# Editing a minibinder against a Mesotoga DUF2283 protein

The target is a DUF2283 domain-containing protein from unclassified Mesotoga.

Target sequence: MKTTIDGYNIIYDDYSDVLYVKERGKISDRGKPFEDDFIILRRNSQTGETVGLTLIDFCKLYRSNYFNDKKLPSPFSIALIDKIASRLDRGK

Starting binder sequence: SDLSDSQIQSIAMAIVVYLLENIPFESLEEAENAAVEEFKKSGPSERDIKRFRQEAIKVVRAFNDPFAKEQ

The predicted pose of the binder on its target:
Amino acid sequence: MKTTIDGYNIIYDDYSDVLYVKERGKISDRGKPFEDDFIILRRNSQTGETVGLTLIDFCKLYRSNYFNDKKLPSPFSIALIDKIASRLDRGK
Amino acid sequence: SDLSDSQIQSIAMAIVVYLLENIPFESLEEAENAAVEEFKKSGPSERDIKRFRQEAIKVVRAFNDPFAKEQ
Repeated sequence: MKTTIDGYNIIYDDYSDVLYVKERGKISDRGKPFEDDFIILRRNSQTGETVGLTLIDFCKLYRSNYFNDKKLPSPFSIALIDKIASRLDRGK
Repeated sequence: SDLSDSQIQSIAMAIVVYLLENIPFESLEEAENAAVEEFKKSGPSERDIKRFRQEAIKVVRAFNDPFAKEQ
């Protein structure tokens, strides 16, 4: 599934259960693990800015509330993740 | 079985991060295979090699930039 929510470009690969999120118009040239084995921060290496997220096992972990207590860097938050999950349900 | 799911997940992340930081692979499949070959060096069971490969595929693809053509 490929869509846009609130200025973020969203790709969900349902084969691998991986969610990709990036701010539209921004450069992502580096992935960096967040502090676990499932969340990768997408970064612009020249600015140090986090411009996206990649979430491994997204639907599996979302159903278990895995992301609710993560301290994600601004502007990323559980509110954005909830909107994305809601959109995936409607696309079924 | 020798390794837990959590151990497989952690090893896959560690190996893939190391390889992607040091080698400019020409394809995702190349990176996936290199990760499996690196894991094999520790002498794991055939069952753990299969489990690792499945996880490494997810991790390598997770580091890929699926938005590259939209820039």

Every structure here is a prediction, and every binding outcome is inferred from such models rather than measured.

## The binder's helices and tail

The first step puts threonine in place of Val17, leucine in place of Arg61 and leucine in place of Phe63. Val17 touches target Pro33, Arg61 has a backbone hydrogen bond to target Tyr20, and Phe63 covers target Gly31, Pro33 and Ile40 while its backbone bonds to target Arg42.

Together the edits are predicted to impair binding, so the starting design remains the baseline, the best design so far. The variant cannot be placed reliably, though a poorer nonpolar fit around target Pro33 is a plausible cause.

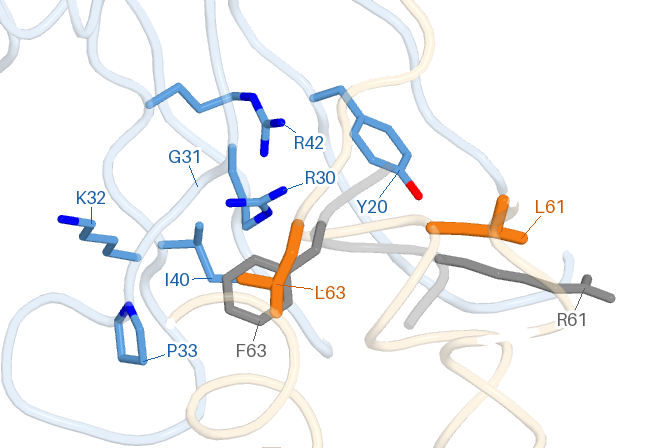
Leucines in place of Phe63 and Arg61, with old side chains gray, new ones orange, and target residues including Tyr20, Pro33 and Ile40 blue. Dashes in these pictures mark polar contacts in a single prediction; the text goes by what most predictions agree on, which may be fewer bonds.

Next come glutamine in place of Met13, glutamate in place of Asp65 and tyrosine in place of Phe67. Met13 lies against target Pro33, Asp37 and Ile40. In the tail, Asp65 grazes target Ser28 and Arg42, and Phe67 spans target strand residues Asn9 to Ile11 and Tyr20 to Lys22.

This combination is predicted to be very harmful. No dependable pose emerges; a polar amide may suit methionine's largely nonpolar site poorly, but no edit is isolated.

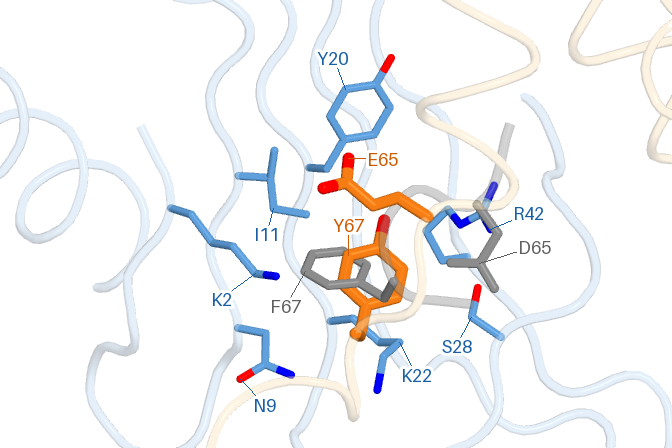
Tyrosine in place of Phe67 and glutamate in place of Asp65, near target Ile11, Tyr20, Ser28 and Arg42.

## Helix 1 beside target Phe38

A single edit follows: histidine in place of Gln9, which rests on target Phe38.

It is predicted to be harmless but no real gain, and the baseline stays. Histidine keeps that contact, touches target Asp37 and Ile56, and hydrogen-bonds to the Asp37 backbone. Extra contacts do not necessarily make a better design.

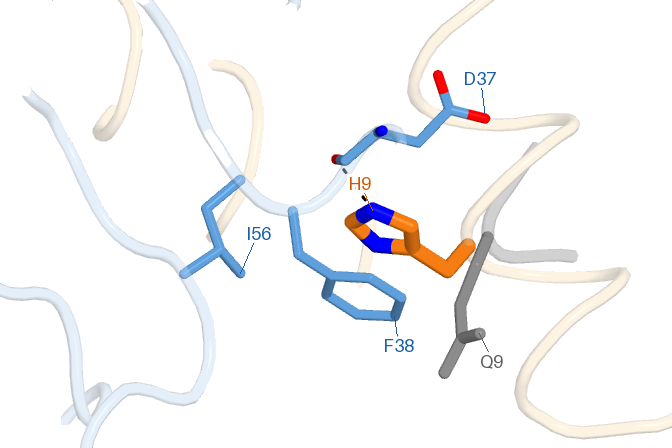
Histidine in place of Gln9, with target Asp37, Phe38 and Ile56.

Phenylalanine in place of Gln9 is then combined with aspartate in place of Arg61 and asparagine in place of Pro66. Gln9 meets target Phe38, Arg61 bonds to target Tyr20, and Pro66 nestles against target Ile11 and Tyr20.

The step is predicted to impair binding severely, and the binder's position becomes uncertain. Losing proline's rigid ring could loosen the tail, and the charge reversal at position 61 may also matter.

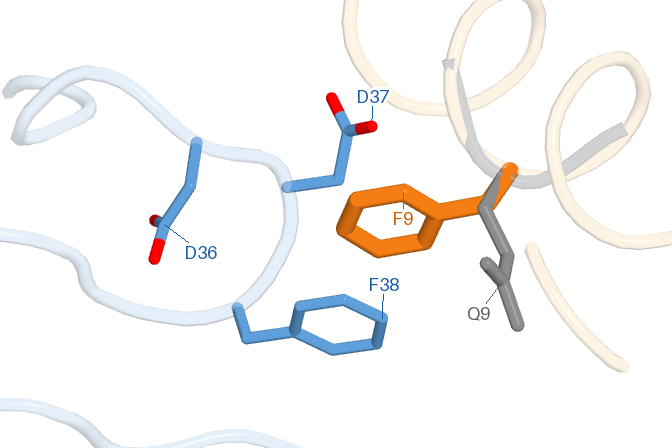
Phenylalanine in place of Gln9, overlaid on the baseline pose beside target Asp36, Asp37 and Phe38.

Another step brings lysine in place of Gln9, glutamine in place of Arg61 and aspartate in place of Glu70. The first two old residues contact target Phe38 and Tyr20 respectively, while Glu70 forms a salt bridge with target Lys2 and a hydrogen bond with target Asn9.

These edits are predicted to be harmful. Lysine adds a salt bridge to target Asp57 and glutamine keeps the backbone bond, but binder Asp70 holds no lasting contact. Aspartate may be too short to reach glutamate's partners.

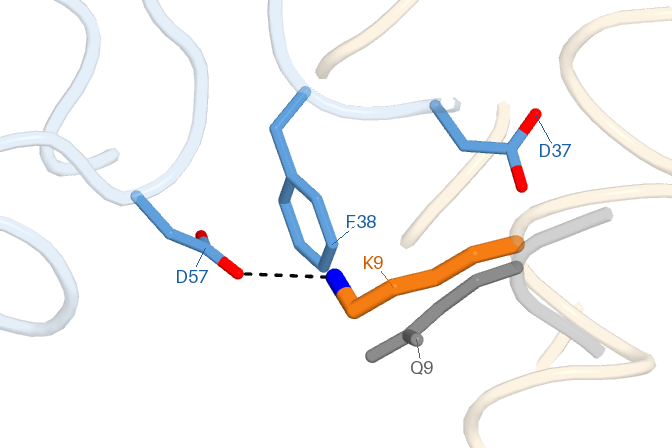
Lysine in place of Gln9, with target Asp37, Phe38 and Asp57.

## Where helix 3 meets the tail

The next edit is glycine in place of Ala62, which touches target Ile56 and makes a backbone hydrogen bond to target Thr54.

Glycine is predicted to improve binding and enters the baseline. Its backbone bonds to target Arg42 as well as Thr54. Binder Asn64 gains a backbone bond to target Arg42 as Phe63 loses its own, and binder Ser10 lets go of target Asp37. Removing the methyl group probably lets the helix settle more comfortably against the target's strands.

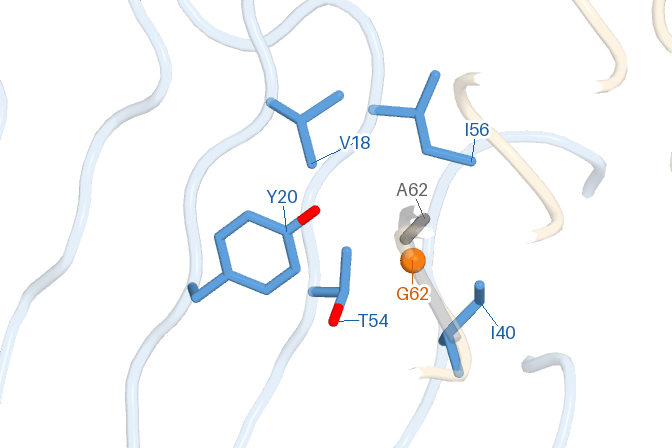
Glycine in place of Ala62, among target Val18, Tyr20, Ile40, Thr54 and Ile56.

The tail now receives histidine in place of Asn64, asparagine in place of Asp65 and tyrosine in place of Phe67. Asn64 bonds to target Arg42, Asp65 skims target Ser28 and Arg42, and Phe67 lies across target Asn9, Ile11 and Tyr20 to Lys22.

The trio is predicted to be helpful and is carried forward. Histidine retains the backbone bond, asparagine bonds to the backbone of target Ser28, and tyrosine preserves the packing while bonding to the target backbone at Asn9 and Tyr20 to Lys22. Binder Ser10 regains its bond. Tyrosine's hydroxyl may anchor the tail, but it cannot take sole credit; its earlier setback probably reflects the accompanying edits.

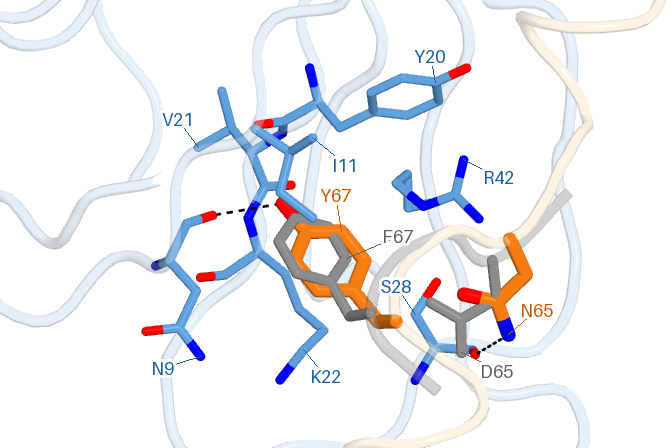
Tyrosine in place of Phe67 and asparagine in place of Asp65, with target Asn9, Tyr20, Val21, Lys22 and Ser28.

## Around target Asp37, Tyr20 and Pro33

On helix 1, lysine goes in place of Ser10, which hydrogen-bonds to target Asp37.

This edit is predicted to impair binding greatly. Despite its complementary charge, lysine hardly reaches that aspartate, and binder Lys58 loses contact with target Ile56. The site seems to suit a short hydrogen-bonding side chain.

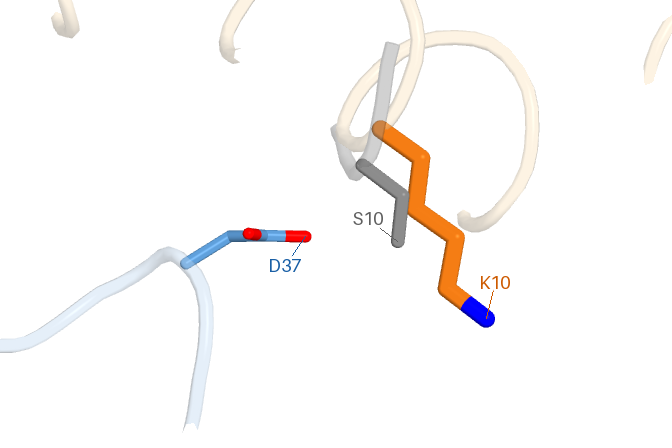
Lysine in place of Ser10, beside target Asp37.

The following step tries tyrosine in place of Pro66, the tail residue seated on target Ile11 and Tyr20.

The edit is predicted to be very harmful, and the model finds no trustworthy arrangement for the complex. Proline likely supplies both a compact fit and a backbone bend that tyrosine cannot reproduce.

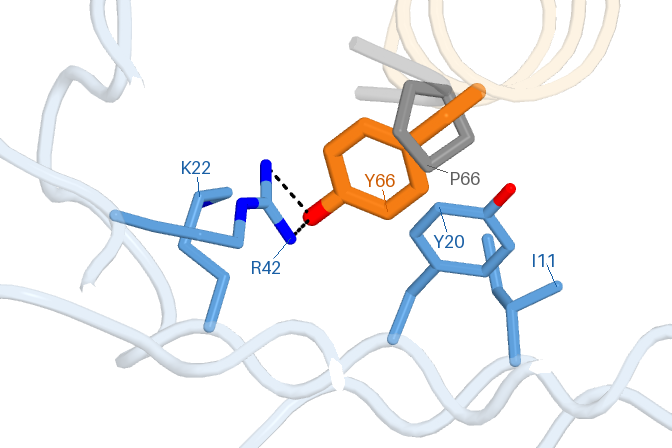
Tyrosine in place of Pro66, with target Ile11, Tyr20, Lys22 and Arg42.

Lysine in place of Ser10 returns, alongside serine in place of Ala14 and threonine in place of Ile23. Only Ser10 has a steady partner, target Asp37.

The set is predicted to impair binding sharply. Lysine now forms a salt bridge with that aspartate, while the other two positions remain unengaged. Both lysine variants fare badly, with or without the bridge, suggesting that serine's size matters more than charge pairing.

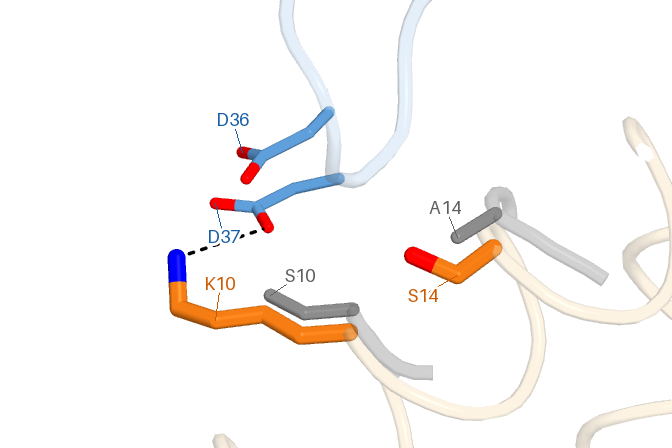
Lysine in place of Ser10 and serine in place of Ala14, near target Asp36 and Asp37.

Next are histidine in place of Gln9, leucine in place of Phe63 and tyrosine in place of Gln71. Gln9 sits by target Phe38, Phe63 covers target Gly31, Pro33 and Ile40, and Gln71 meets target Lys22, Ile27 and Ser28, bonding to the Ser28 backbone.

This step is predicted to be highly harmful. Leucine retains only target Ile40, and tyrosine merely brushes target Ile27 and Ser28. Histidine again bonds to target Asp37 and is neutral alone on an earlier baseline, so suspicion falls on the other two edits.

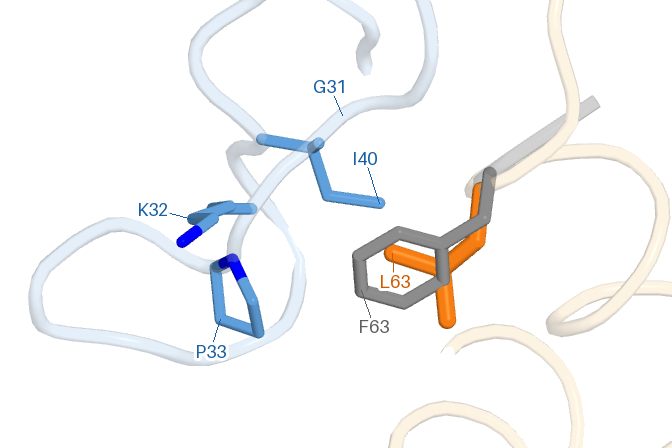
Leucine in place of Phe63, with target Gly31, Lys32, Pro33 and Ile40.

## The helix faces and their surroundings

Leucine in place of Val17 arrives with lysine in place of Glu26 and alanine in place of Glu55. Val17 now scarcely reaches target Pro33, Glu26 has no stable partner on the target, and Glu55 sits near the similarly charged target Asp57.

The edits are predicted to improve binding, and all three join the baseline. Leucine rests against target Pro33, the new lysine and alanine make no steady contact, and binder Gln9 gains a bond to the backbone of target Asp37. Fuller packing and relief of charge repulsion are both plausible contributors.

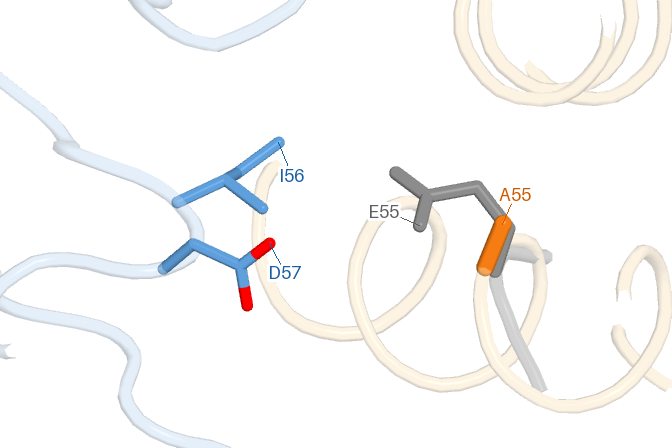
Alanine in place of Glu55, near target Ile56 and Asp57.

The next step has tyrosine in place of Gln9, glutamine in place of Arg61 and serine in place of Pro66. Gln9 contacts target Asp37 and Phe38, Arg61 target Tyr15 and Tyr20, and Pro66 target Ile11 and Tyr20.

The combination is predicted to be very harmful. With the pose unresolved, contacts cannot explain why, although every replacement tried for Pro66 accompanies a large setback.

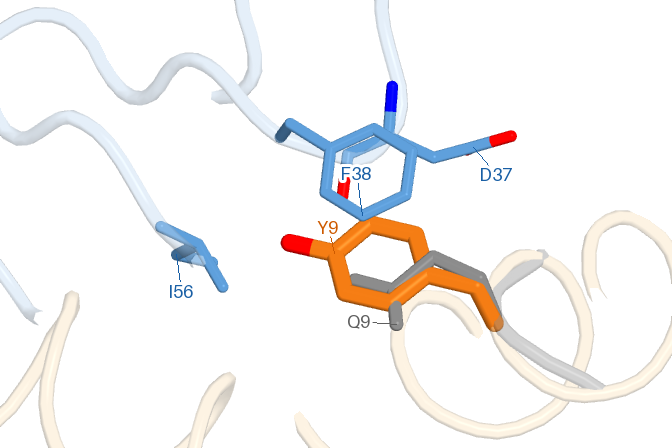
Tyrosine in place of Gln9, overlaid on the baseline pose with target Asp37, Phe38 and Ile56.

Glutamate in place of Lys50 reverses a charge on helix 3, at a position with no persistent target contact.

It is predicted to leave binding about unchanged and is not kept. Glutamate also finds no partner, presumably because the target is too distant.

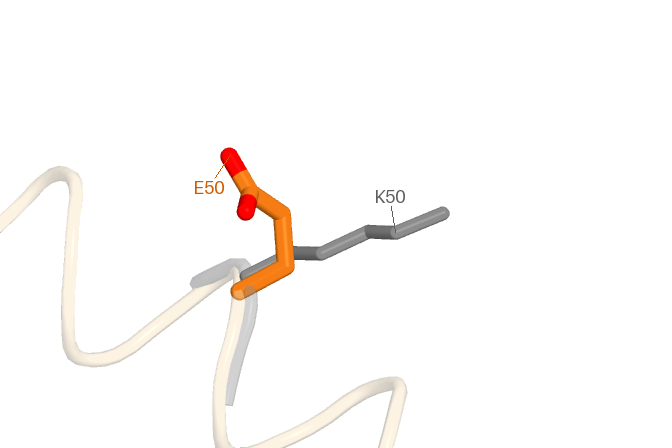
Glutamate in place of Lys50, with no target residue close enough to draw.

## Helix 3 against the target's strands

Glutamine in place of Lys58 comes with phenylalanine in place of Gly62 and valine in place of Gln71. Lys58 touches target Ser16 and pairs with target Asp57. Gly62 lightly contacts target Val18, Tyr20, Ile40, Arg42, Thr54 and Ile56, while Gln71 meets target Lys22, Ile27 and Ser28.

These edits are predicted to impair binding heavily, leaving no credible pose. A ring probably crowds glycine's site, though removing the salt bridge or tail contacts could contribute.

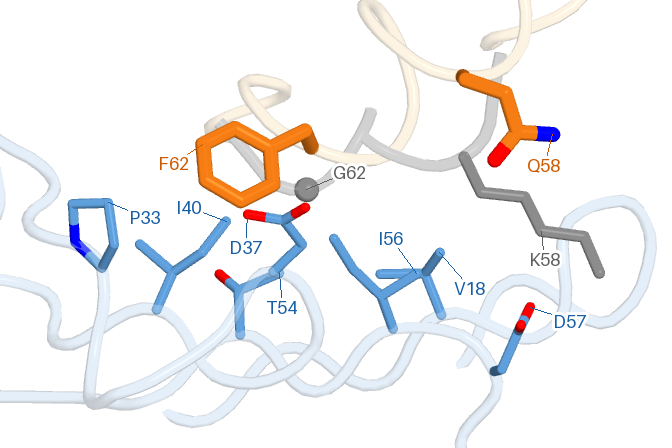
Phenylalanine in place of Gly62 and glutamine in place of Lys58, with target Ile40, Thr54, Ile56 and Asp57.

Another set is leucine in place of Arg61, glutamine in place of Phe63 and tyrosine in place of His64. Arg61 engages target Tyr15 and Tyr20, Phe63 covers the patch around target Pro33, and the His64 backbone bonds to target Arg42.

The set is predicted to be severely harmful. New contacts cannot be assigned with confidence, but loss of the aromatic ring at position 63 is again a likely factor.

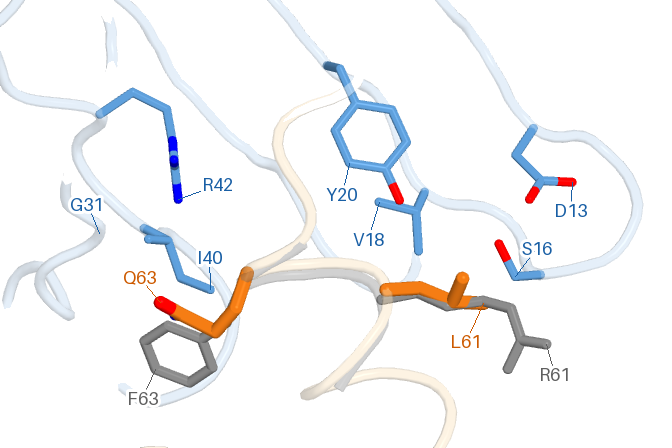
Glutamine in place of Phe63 and leucine in place of Arg61, with target Tyr20, Gly31, Ile40 and Arg42.

Tyrosine in place of Met13 is tried with tyrosine in place of Arg61 and isoleucine in place of Glu70. Met13 lies on target Pro33, Asp37 and Ile40, Arg61 meets target Tyr15 and Tyr20, and Glu70 pairs with target Lys2.

This step is predicted to impair binding greatly, and the placement is unreliable. The rings may fit poorly where flexible chains sit, and isoleucine cannot form a salt bridge.

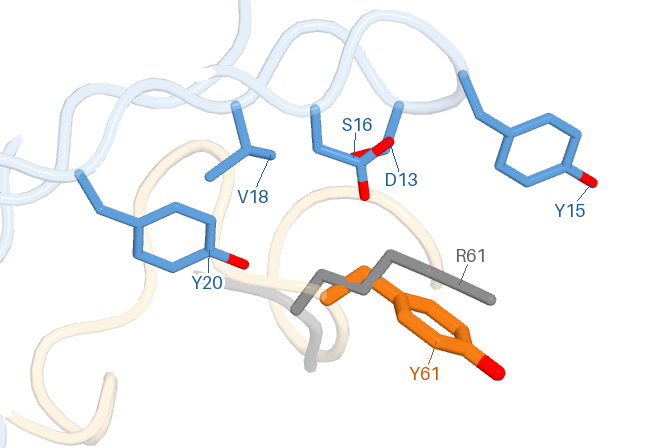
Tyrosine in place of Arg61, overlaid on the baseline pose near target Asp13, Tyr15 and Tyr20.

Valine then goes in place of Gly62, which makes only glancing contact with target strand residues including Ile40, Thr54 and Ile56.

Valine is predicted to be very harmful. It presses against those three and gains a backbone bond to target Arg42, but the binder shifts, and its Arg61 and His64 lose their backbone bonds to the target. As with alanine and phenylalanine, a side chain here appears to obstruct close approach.

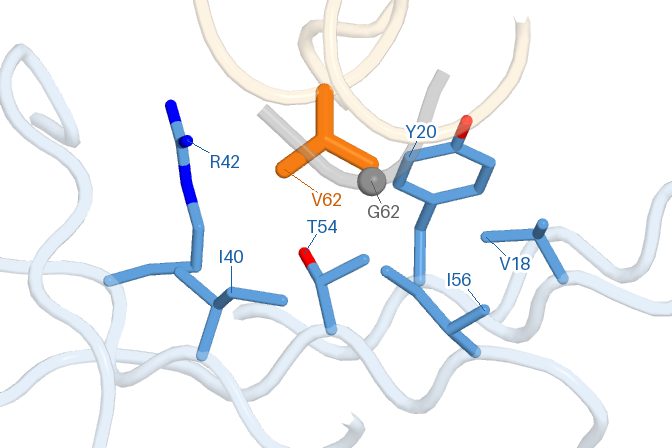
Valine in place of Gly62, among target Tyr20, Ile40, Arg42, Thr54 and Ile56.

## The whole interface

The best design carries Leu17, Lys26, Ala55, Gly62, His64, Asn65 and Tyr67, which together are predicted to improve binding greatly over the start.

Final binder sequence: SDLSDSQIQSIAMAIVLYLLENIPFKSLEEAENAAVEEFKKSGPSERDIKRFRQAAIKVVRGFHNPYAKEQ

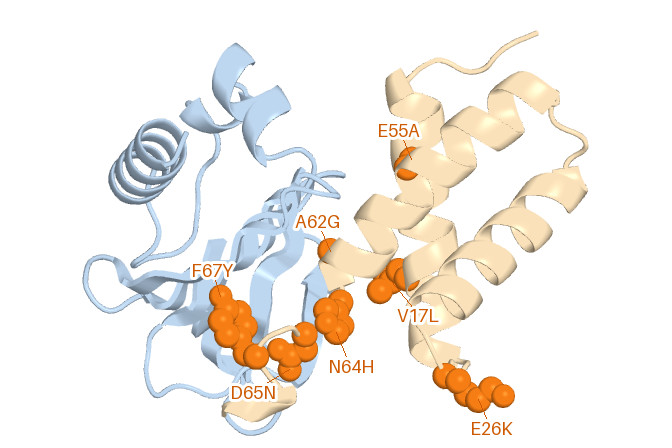
The final complex, with the target pale blue, the binder pale orange and side chains that differ from the start as orange spheres.

The predictions favor a binder that lays helix 3 and its tail closely against the target's strands. Single edits give the clearest guidance: glycine at binder position 62, proline at 66 against target Ile11 and Tyr20, and serine rather than lysine at 10 beside target Asp37.

Less directly, combined edits favor nonpolar Met13, Leu17 and Phe63 on the binder around target Pro33, a hydrogen-bonding aromatic at 67, and neutral residues at 55 and 65. The modelled interface also retains salt bridges from binder Lys58 and Glu70, and backbone-mediated bonds involving binder Arg61, His64 and Gln71. Position 9 tolerates histidine, and position 50 a charge reversal.

The predictions argue against bulk at 62, replacing the proline at 66, removing the ring at 63, and probably an acidic side chain beside target Asp57. A new local contact seems worth little if it disturbs the surrounding fit.